# Reshaping a minibinder against dihydroneopterin aldolase

The target was 7,8-dihydroneopterin aldolase, a folate biosynthesis enzyme, from a Gemmatimonadota bacterium.

Target sequence: MPGDWINVRGIRTFGHHGVTARERARGQVFEAHVALRLDLSQASRTDRLSDTVDYADVCLRVGRILGGKPCSLLEAVAGRVADELLSAYPPVDQVVVRLWKPGVAADLPHSGSPGVTVHRNREAGRTGP

Starting minibinder, 63 residues: MDELEKEFEKLTPEQKKKFDEIVGIEAFKIFLQTKKLNAGDKEFQKLAKKQDKIYRKTIKKLQ

Predicted starting complex, target first:
Amino acid sequence: MPGDWINVRGIRTFGHHGVTARERARGQVFEAHVALRLDLSQASRTDRLSDTVDYADVCLRVGRILGGKPCSLLEAVAGRVADELLSAYPPVDQVVVRLWKPGVAADLPHSGSPGVTVHRNREAGRTGP
Amino acid sequence: MDELEKEFEKLTPEQKKKFDEIVGIEAFKIFLQTKKLNAGDKEFQKLAKKQDKIYRKTIKKLQ
Repeated sequence: MPGDWINVRGIRTFGHHGVTARERARGQVFEAHVALRLDLSQASRTDRLSDTVDYADVCLRVGRILGGKPCSLLEAVAGRVADELLSAYPPVDQVVVRLWKPGVAADLPHSGSPGVTVHRNREAGRTGP
Repeated sequence: MDELEKEFEKLTPEQKKKFDEIVGIEAFKIFLQTKKLNAGDKEFQKLAKKQDKIYRKTIKKLQ
């Protein structure tokens, strides 16, 4: 069923994630889009930042991971982002991370820009909806 | 202004075009933004130092 979501799009960060030594040495831009599921009914009534998730803080956290310790796989980086966001924001019960290497096409024959979408749900102590 | 950015701005338009072909100006500008965003992160600053050297070498080769 549809729930309430906070969407943060177009998070672009320079990082060194990649399988190849060239990628890890040269670095490249990564683009992330994140969606956080939580009940927004209170924030929509109160208009208080304390009743929602601060999307500027989301950008900082995602950027820190994307620019931080290298992973080989986009899947690992996206998973780390999703896990961080669940850990950082207890009211959030689901995170979707879409992560892309927009500039990779030139390095591989017939390649497009690779990307992944990772879903994480908060499992411990939660039931429904 | 970041010192690396100051060095980049000294490049002629032709040199900037060559810089773009080698490493990418968009990627460079996002790197500068990433450095600013993570200025307080010790682990990030180690990675940034290495990347900063790569850009500095590229700028010097074009001058």

The site on the target combined a strand surface (R12, T13, F14, V29), helical stretches (R24 to R26, and L60, G63, R64, G67) and loop residues (H16, G68 to P70).

All structures and binding outcomes here were predicted by computer, not measured. A script chose the substitutions, and each candidate was built from and compared with the working design, the best one up to that point.

## The binder's third helix

The first candidate, E26W/F31V, ranked worse than the starting design. It exchanged an acid for a bulky indole and a phenyl ring for a small branched side chain, both in helix 3. Neither binder could be placed reliably on the target, so contacts could not explain the difference.

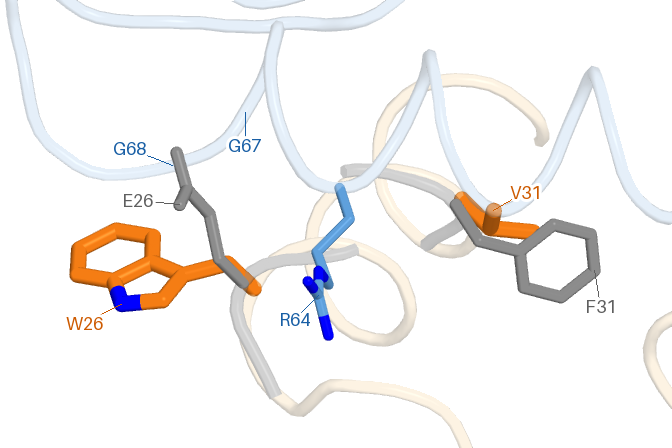
E26W/F31V near target R64, G67 and G68, with the old binder laid onto the new pose, old side chains in gray, new ones in orange and target residues in blue. Each close-up shows one of several predicted models, with close polar atoms joined by dashes; the discussion ignores those that don't recur across predictions.

N38F came out ahead in the prediction and became the working design. With asparagine at this helix 3 position the binding mode had been uncertain; now the phenylalanine lay against target G63 and R64. A glycine leaves a helix surface exposed, and an arginine offers a long aliphatic stem, so the ring plausibly found a shallow seat that a small polar amide could not fill.

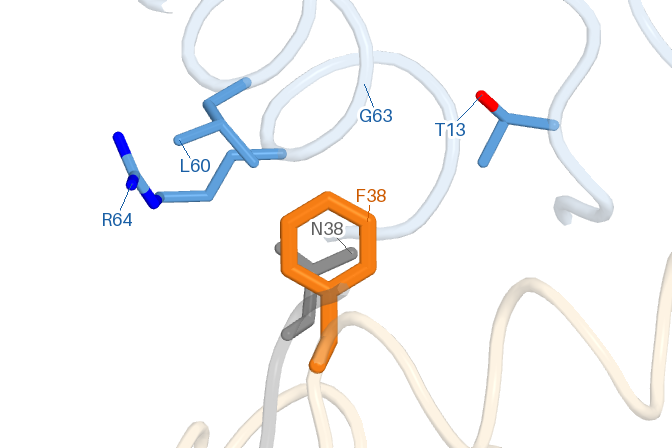
N38F with target T13, L60, G63 and R64.

## Helix 4 and the target's glycine pair

L47N was predicted to be deleterious. The leucine, in binder helix 4, had rested on target G68 and P70, and with asparagine the binder no longer had a dependable placement. Losing that nonpolar cover probably cost an anchor that this version of the interface needed.

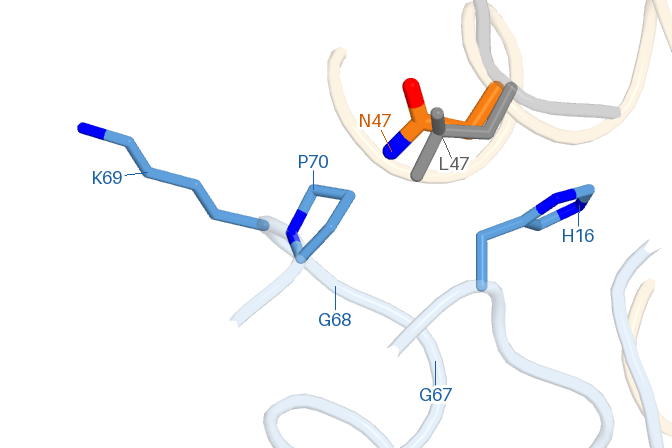
L47N with target H16 and G67 to P70.

L37I/K42P/L47N also ranked worse. Binder N47 made a hydrogen bond to the backbone of target G68 in place of the leucine's packing, while I37 only grazed target L60, which L37 had leaned against. Position 42 had no lasting target contact with either side chain, although proline may have disturbed helix 4. The individual costs could not be separated.

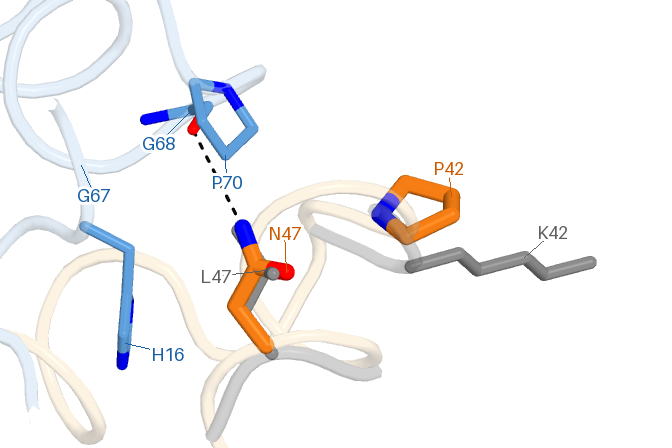
L47N and K42P with target H16, G67, G68 and P70.

The candidate K10N/L47N came out behind. Binder K10, in helix 1, had made no persistent contact with the target, and the variant's position was too uncertain to interpret. Since L47N alone had behaved similarly, the loss of leucine from target G68 and P70 was the simplest explanation.

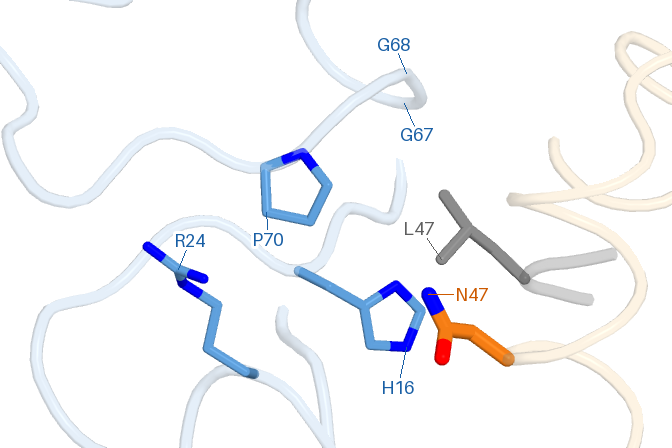
L47N with target H16, R24, G67, G68 and P70.

F44I/L47N/T58I was expected to be a far stronger binder, and all three substitutions were carried forward. Where binder F44 had met target G67, I44 reached R64 as well. N47 now lay against target H16 and hydrogen-bonded to the backbone of G67 and G68, which glycines leave accessible. Position 58 stayed out of steady contact. Elsewhere, binder I30 gained target F14, and binder E43 gained target G68.

Perhaps the smaller residue at 44 let the helix settle where the asparagine could be satisfied, but no single substitution could be given the credit.

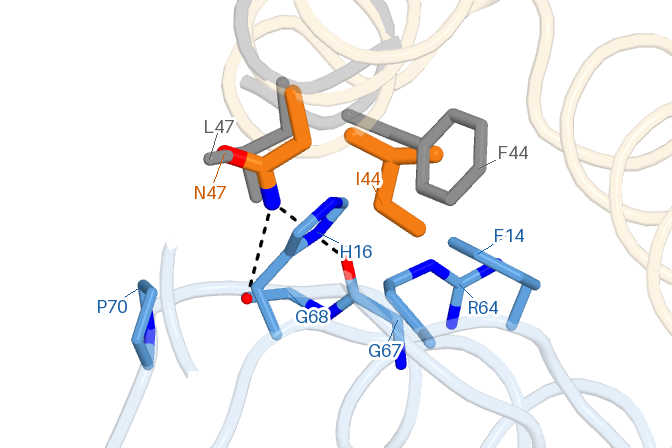
L47N and F44I with target F14, H16, R64, G67, G68 and P70.

## Around target F14 and H16

Q51I was predicted to be neutral and was not kept. The glutamine in helix 4 had touched target F14 and hydrogen-bonded to H16 and the R26 backbone; isoleucine made nonpolar contact with the same residues. Binder T34 gained target F14, but N47 lost its bonds to the glycines and E26 lost its salt bridge to target R12. Added packing may have offset the lost polar interactions.

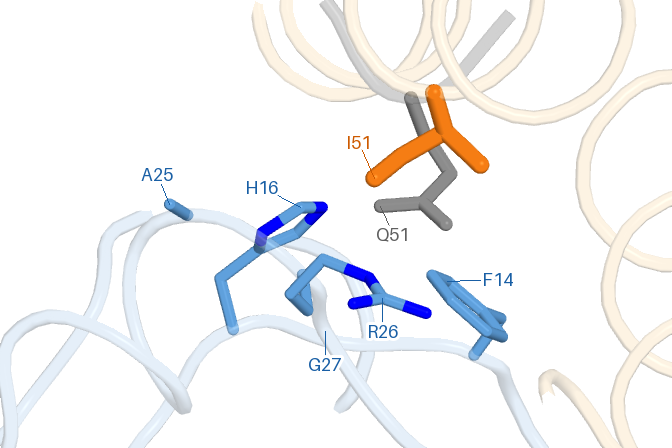
Q51I with target F14, H16, A25, R26 and G27.

The reversion N47L ranked about the same, so asparagine stayed. Leucine covered target H16, G68 and P70 instead of bonding to the glycine backbone. In this setting the two chemistries appeared interchangeable, which suggested that the earlier large gain owed more to F44I, T58I or both than to N47. The cost of a substitution evidently depended on the rest of the binder.

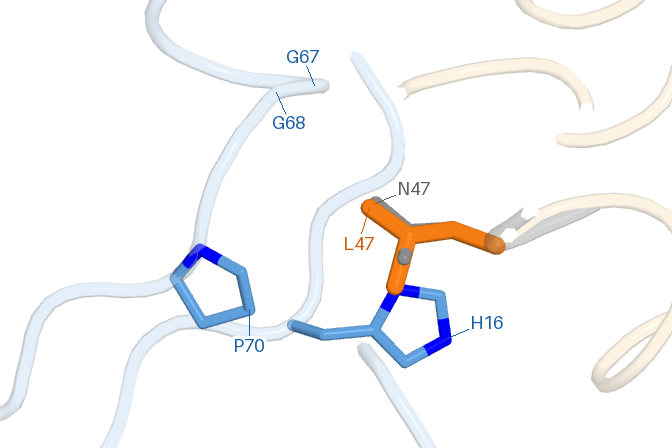
N47L with target H16, G67, G68 and P70.

F31P/Q51I ranked far worse. Binder F31 and Q51 had both contacted target F14, and the variant could not be positioned with confidence. Because Q51I alone had been neutral, suspicion fell on the proline, which removed an aromatic ring and, lacking a backbone NH, was likely to distort helix 3.

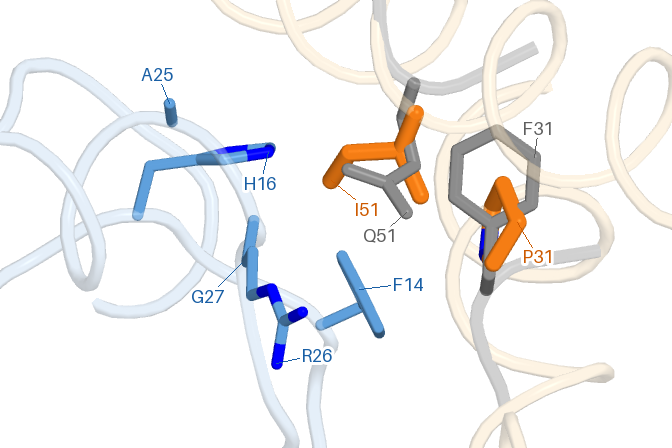
Q51I and F31P, with the variant laid onto the earlier design's pose, near target F14, H16 and A25 to G27.

## The binder's connecting loop

With D41G, the candidate was expected to be a weaker binder. The aspartate between helices 3 and 4 had only brushed target R64, and glycine made no stable contact. So marginal a contact explained little; lost charge attraction or a more flexible loop might have contributed.

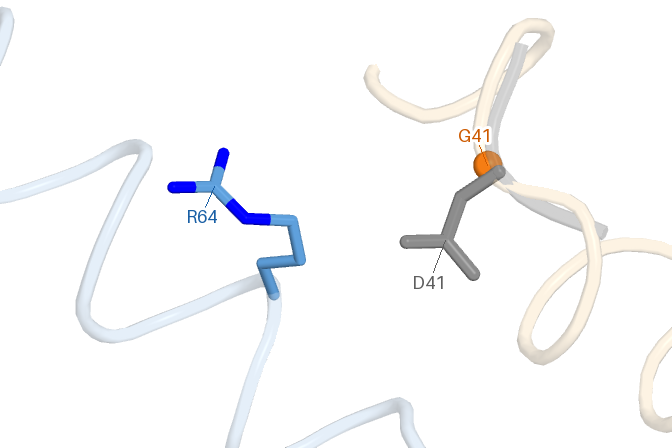
D41G with target R64.

## The strand surface and its neighbours

I30Y/F31L came out far behind in the prediction. Binder I30 had nestled among target R12, T13, F14 and V29. Tyrosine kept R12 and V29 and added a hydrogen bond to R12, but gave up T13 and F14. Binder L31 still touched F14, as the phenylalanine had. A poorer fit at 30, the loss of the ring at 31, or both apparently outweighed the new bond.

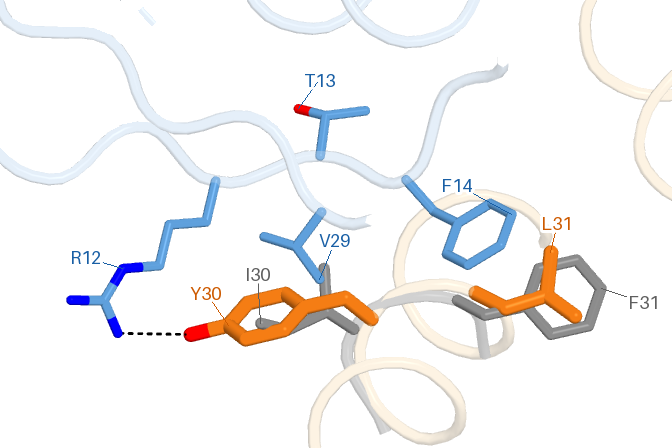
I30Y/F31L with target R12, T13, F14 and V29.

L37I/Q51A was predicted to be beneficial and became the working design. Binder I37 made lighter contact with target L60 than leucine had, and A51 kept target F14 while surrendering the glutamine's hydrogen bonds to H16 and R26. The gains lay elsewhere: binder T34 met target F14, the N47 backbone bonded to target H16, and K50 reached target A25.

A small, helix-favoring alanine may have let helix 4 sit closer, although neither substitution was tested alone.

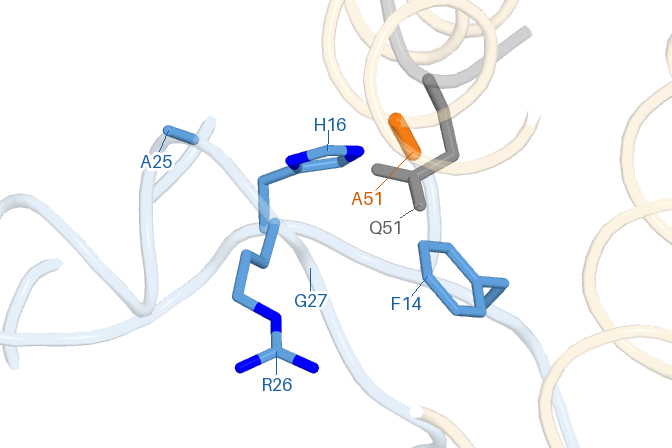
Q51A with target F14, H16, A25, R26 and G27.

F31R/N47T/A51V ranked far worse. Binder R31 still lay on target F14, but brought a charge to a nonpolar contact. T47 touched target H16 without any of the asparagine's hydrogen bonds, and V51 left F14 to skim H16, A25 and R26. Binder I44, K50 and I54 also lost target R64, A25 and R26, respectively. That pattern suggested a displaced helix 4, possibly from the β-branched side chains introduced along its contact face.

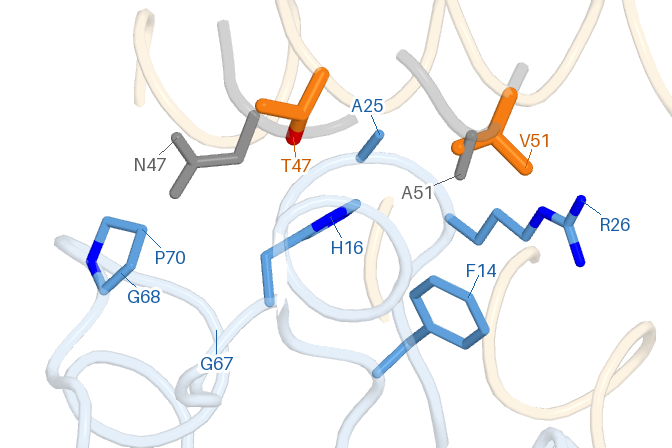
N47T and A51V with target F14, H16, A25, R26, G67, G68 and P70.

The pair F31V/A51G was expected to give a much weaker binder. Valine retained contact with target F14, whereas G51 lost the alanine's contact and binder Y55 also came away from that ring. Binder K50 shifted from target A25 to H16. Both substitutions removed bulk around F14 and lowered helix propensity, and either effect could have mattered.

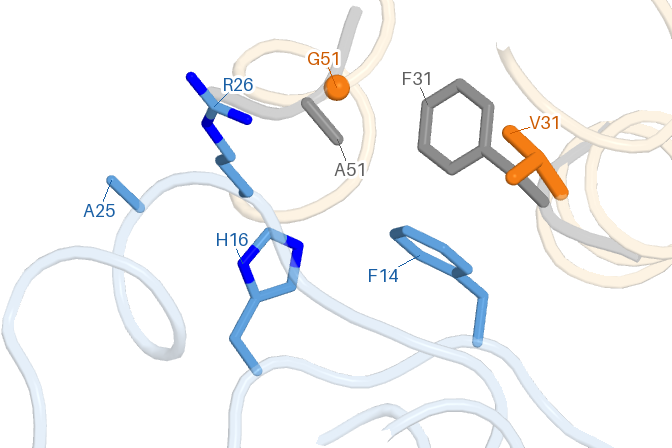
A51G and F31V with target F14, H16, A25 and R26.

I30L/A48I was predicted to be strongly deleterious. Leucine at 30 kept target R12, T13 and V29 but missed F14, despite having the same volume as isoleucine. Binder A48 had been free of steady contact, and I48 just reached target H16, while K50 lost target A25. Branching at 30 may have been important, though crowding at 48 was also possible.

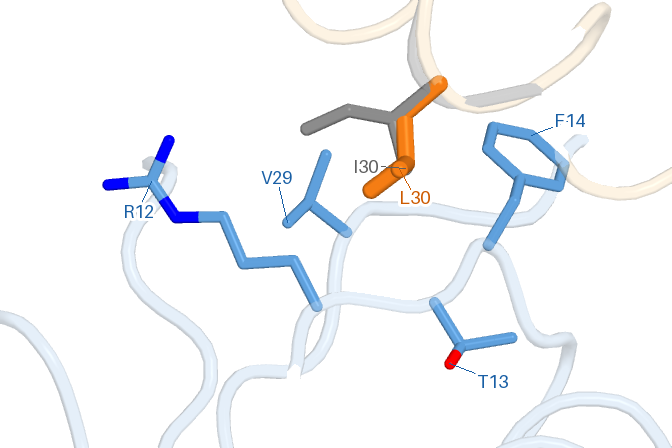
I30L with target R12, T13, F14 and V29.

I30W/I44N/I54K fell far behind in the prediction. Like tyrosine, tryptophan at 30 held target R12 and V29 but not T13 or F14. Binder N44 kept target G67 and lost R64, and K54 lay against A25 where isoleucine had met R26. The bond from the N47 backbone to target H16 disappeared, as did the contacts of K50 with target A25 and A51 with target F14. Binder D41 settled against target R64, apparently too little to make up for losses on both helices.

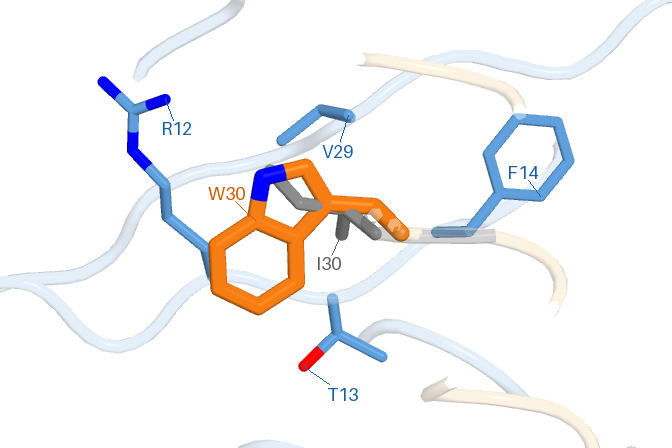
I30W with target R12, T13, F14 and V29.

## The target helix at G63

F38L ranked far worse. In the working design, binder F38 spanned target L60, G63 and R64; leucine kept G63 and R64 but fell short of L60, and binder K50 again lost target A25. As a lone substitution, it implied that hydrophobicity was not enough here and that the ring's reach and flat face mattered.

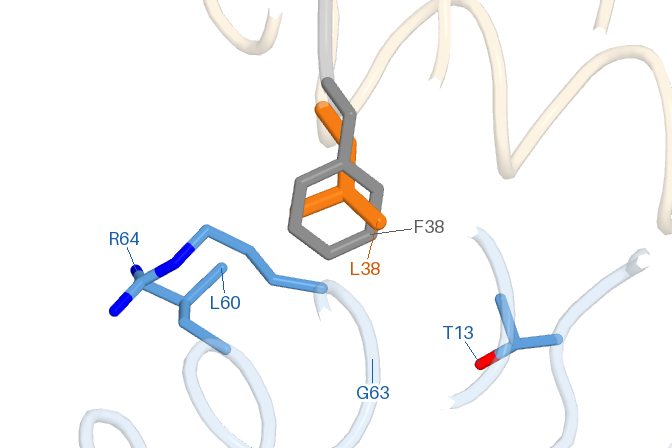
F38L with target T13, L60, G63 and R64.

## The interface as a whole

The best design was the one produced by L37I/Q51A. It carried L37I/N38F/F44I/L47N/Q51A/T58I relative to the start, ranked far better than that design, and had a confidently predicted interface.

Final sequence: MDELEKEFEKLTPEQKKKFDEIVGIEAFKIFLQTKKIFAGDKEIQKNAKKADKIYRKIIKKLQ

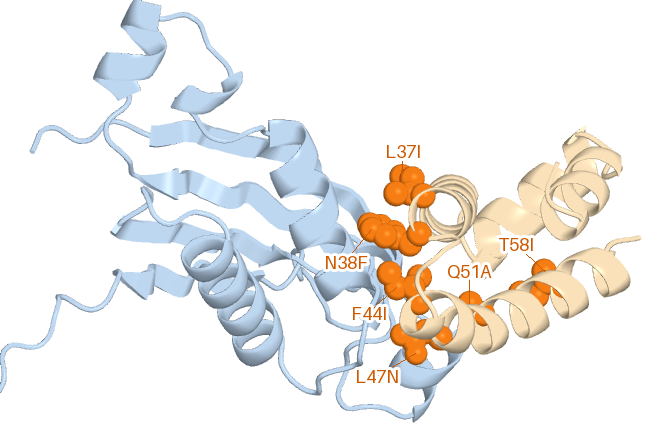
The whole final complex, with the target in pale blue, the binder in pale orange and side chains that differ from the start as orange spheres.

The predictions favored a binder that surrounded target F14 using helices 3 and 4 and covered the exposed backbone at target G63, G67 and G68. On helix 3, the clearest preference was for phenylalanine at 38, over both asparagine and leucine. Isoleucine at 30 and phenylalanine at 31 appeared to suit the strand surface, although their replacements always came with other changes. Binder T34 hydrogen-bonded to the target F14 backbone, and E26 paired with target R12.

On helix 4, the favored arrangement had a compact hydrophobic isoleucine at 44, a small alanine at 51, and asparagine at 47 to bond with the glycine backbone; leucine did as well at 47 when tested alongside I44. Binder E43, K50, I54 and Y55 completed that face, and aspartate was preferred to glycine at 41 in the loop.

The predictions disfavored candidates with large aromatics or leucine at 30, proline in the contact helices, a polar residue at 44, or glycine or valine at 51, all on the evidence of combined substitutions. Overall, they favored a close fit along both helices over the addition of any particular hydrogen bond.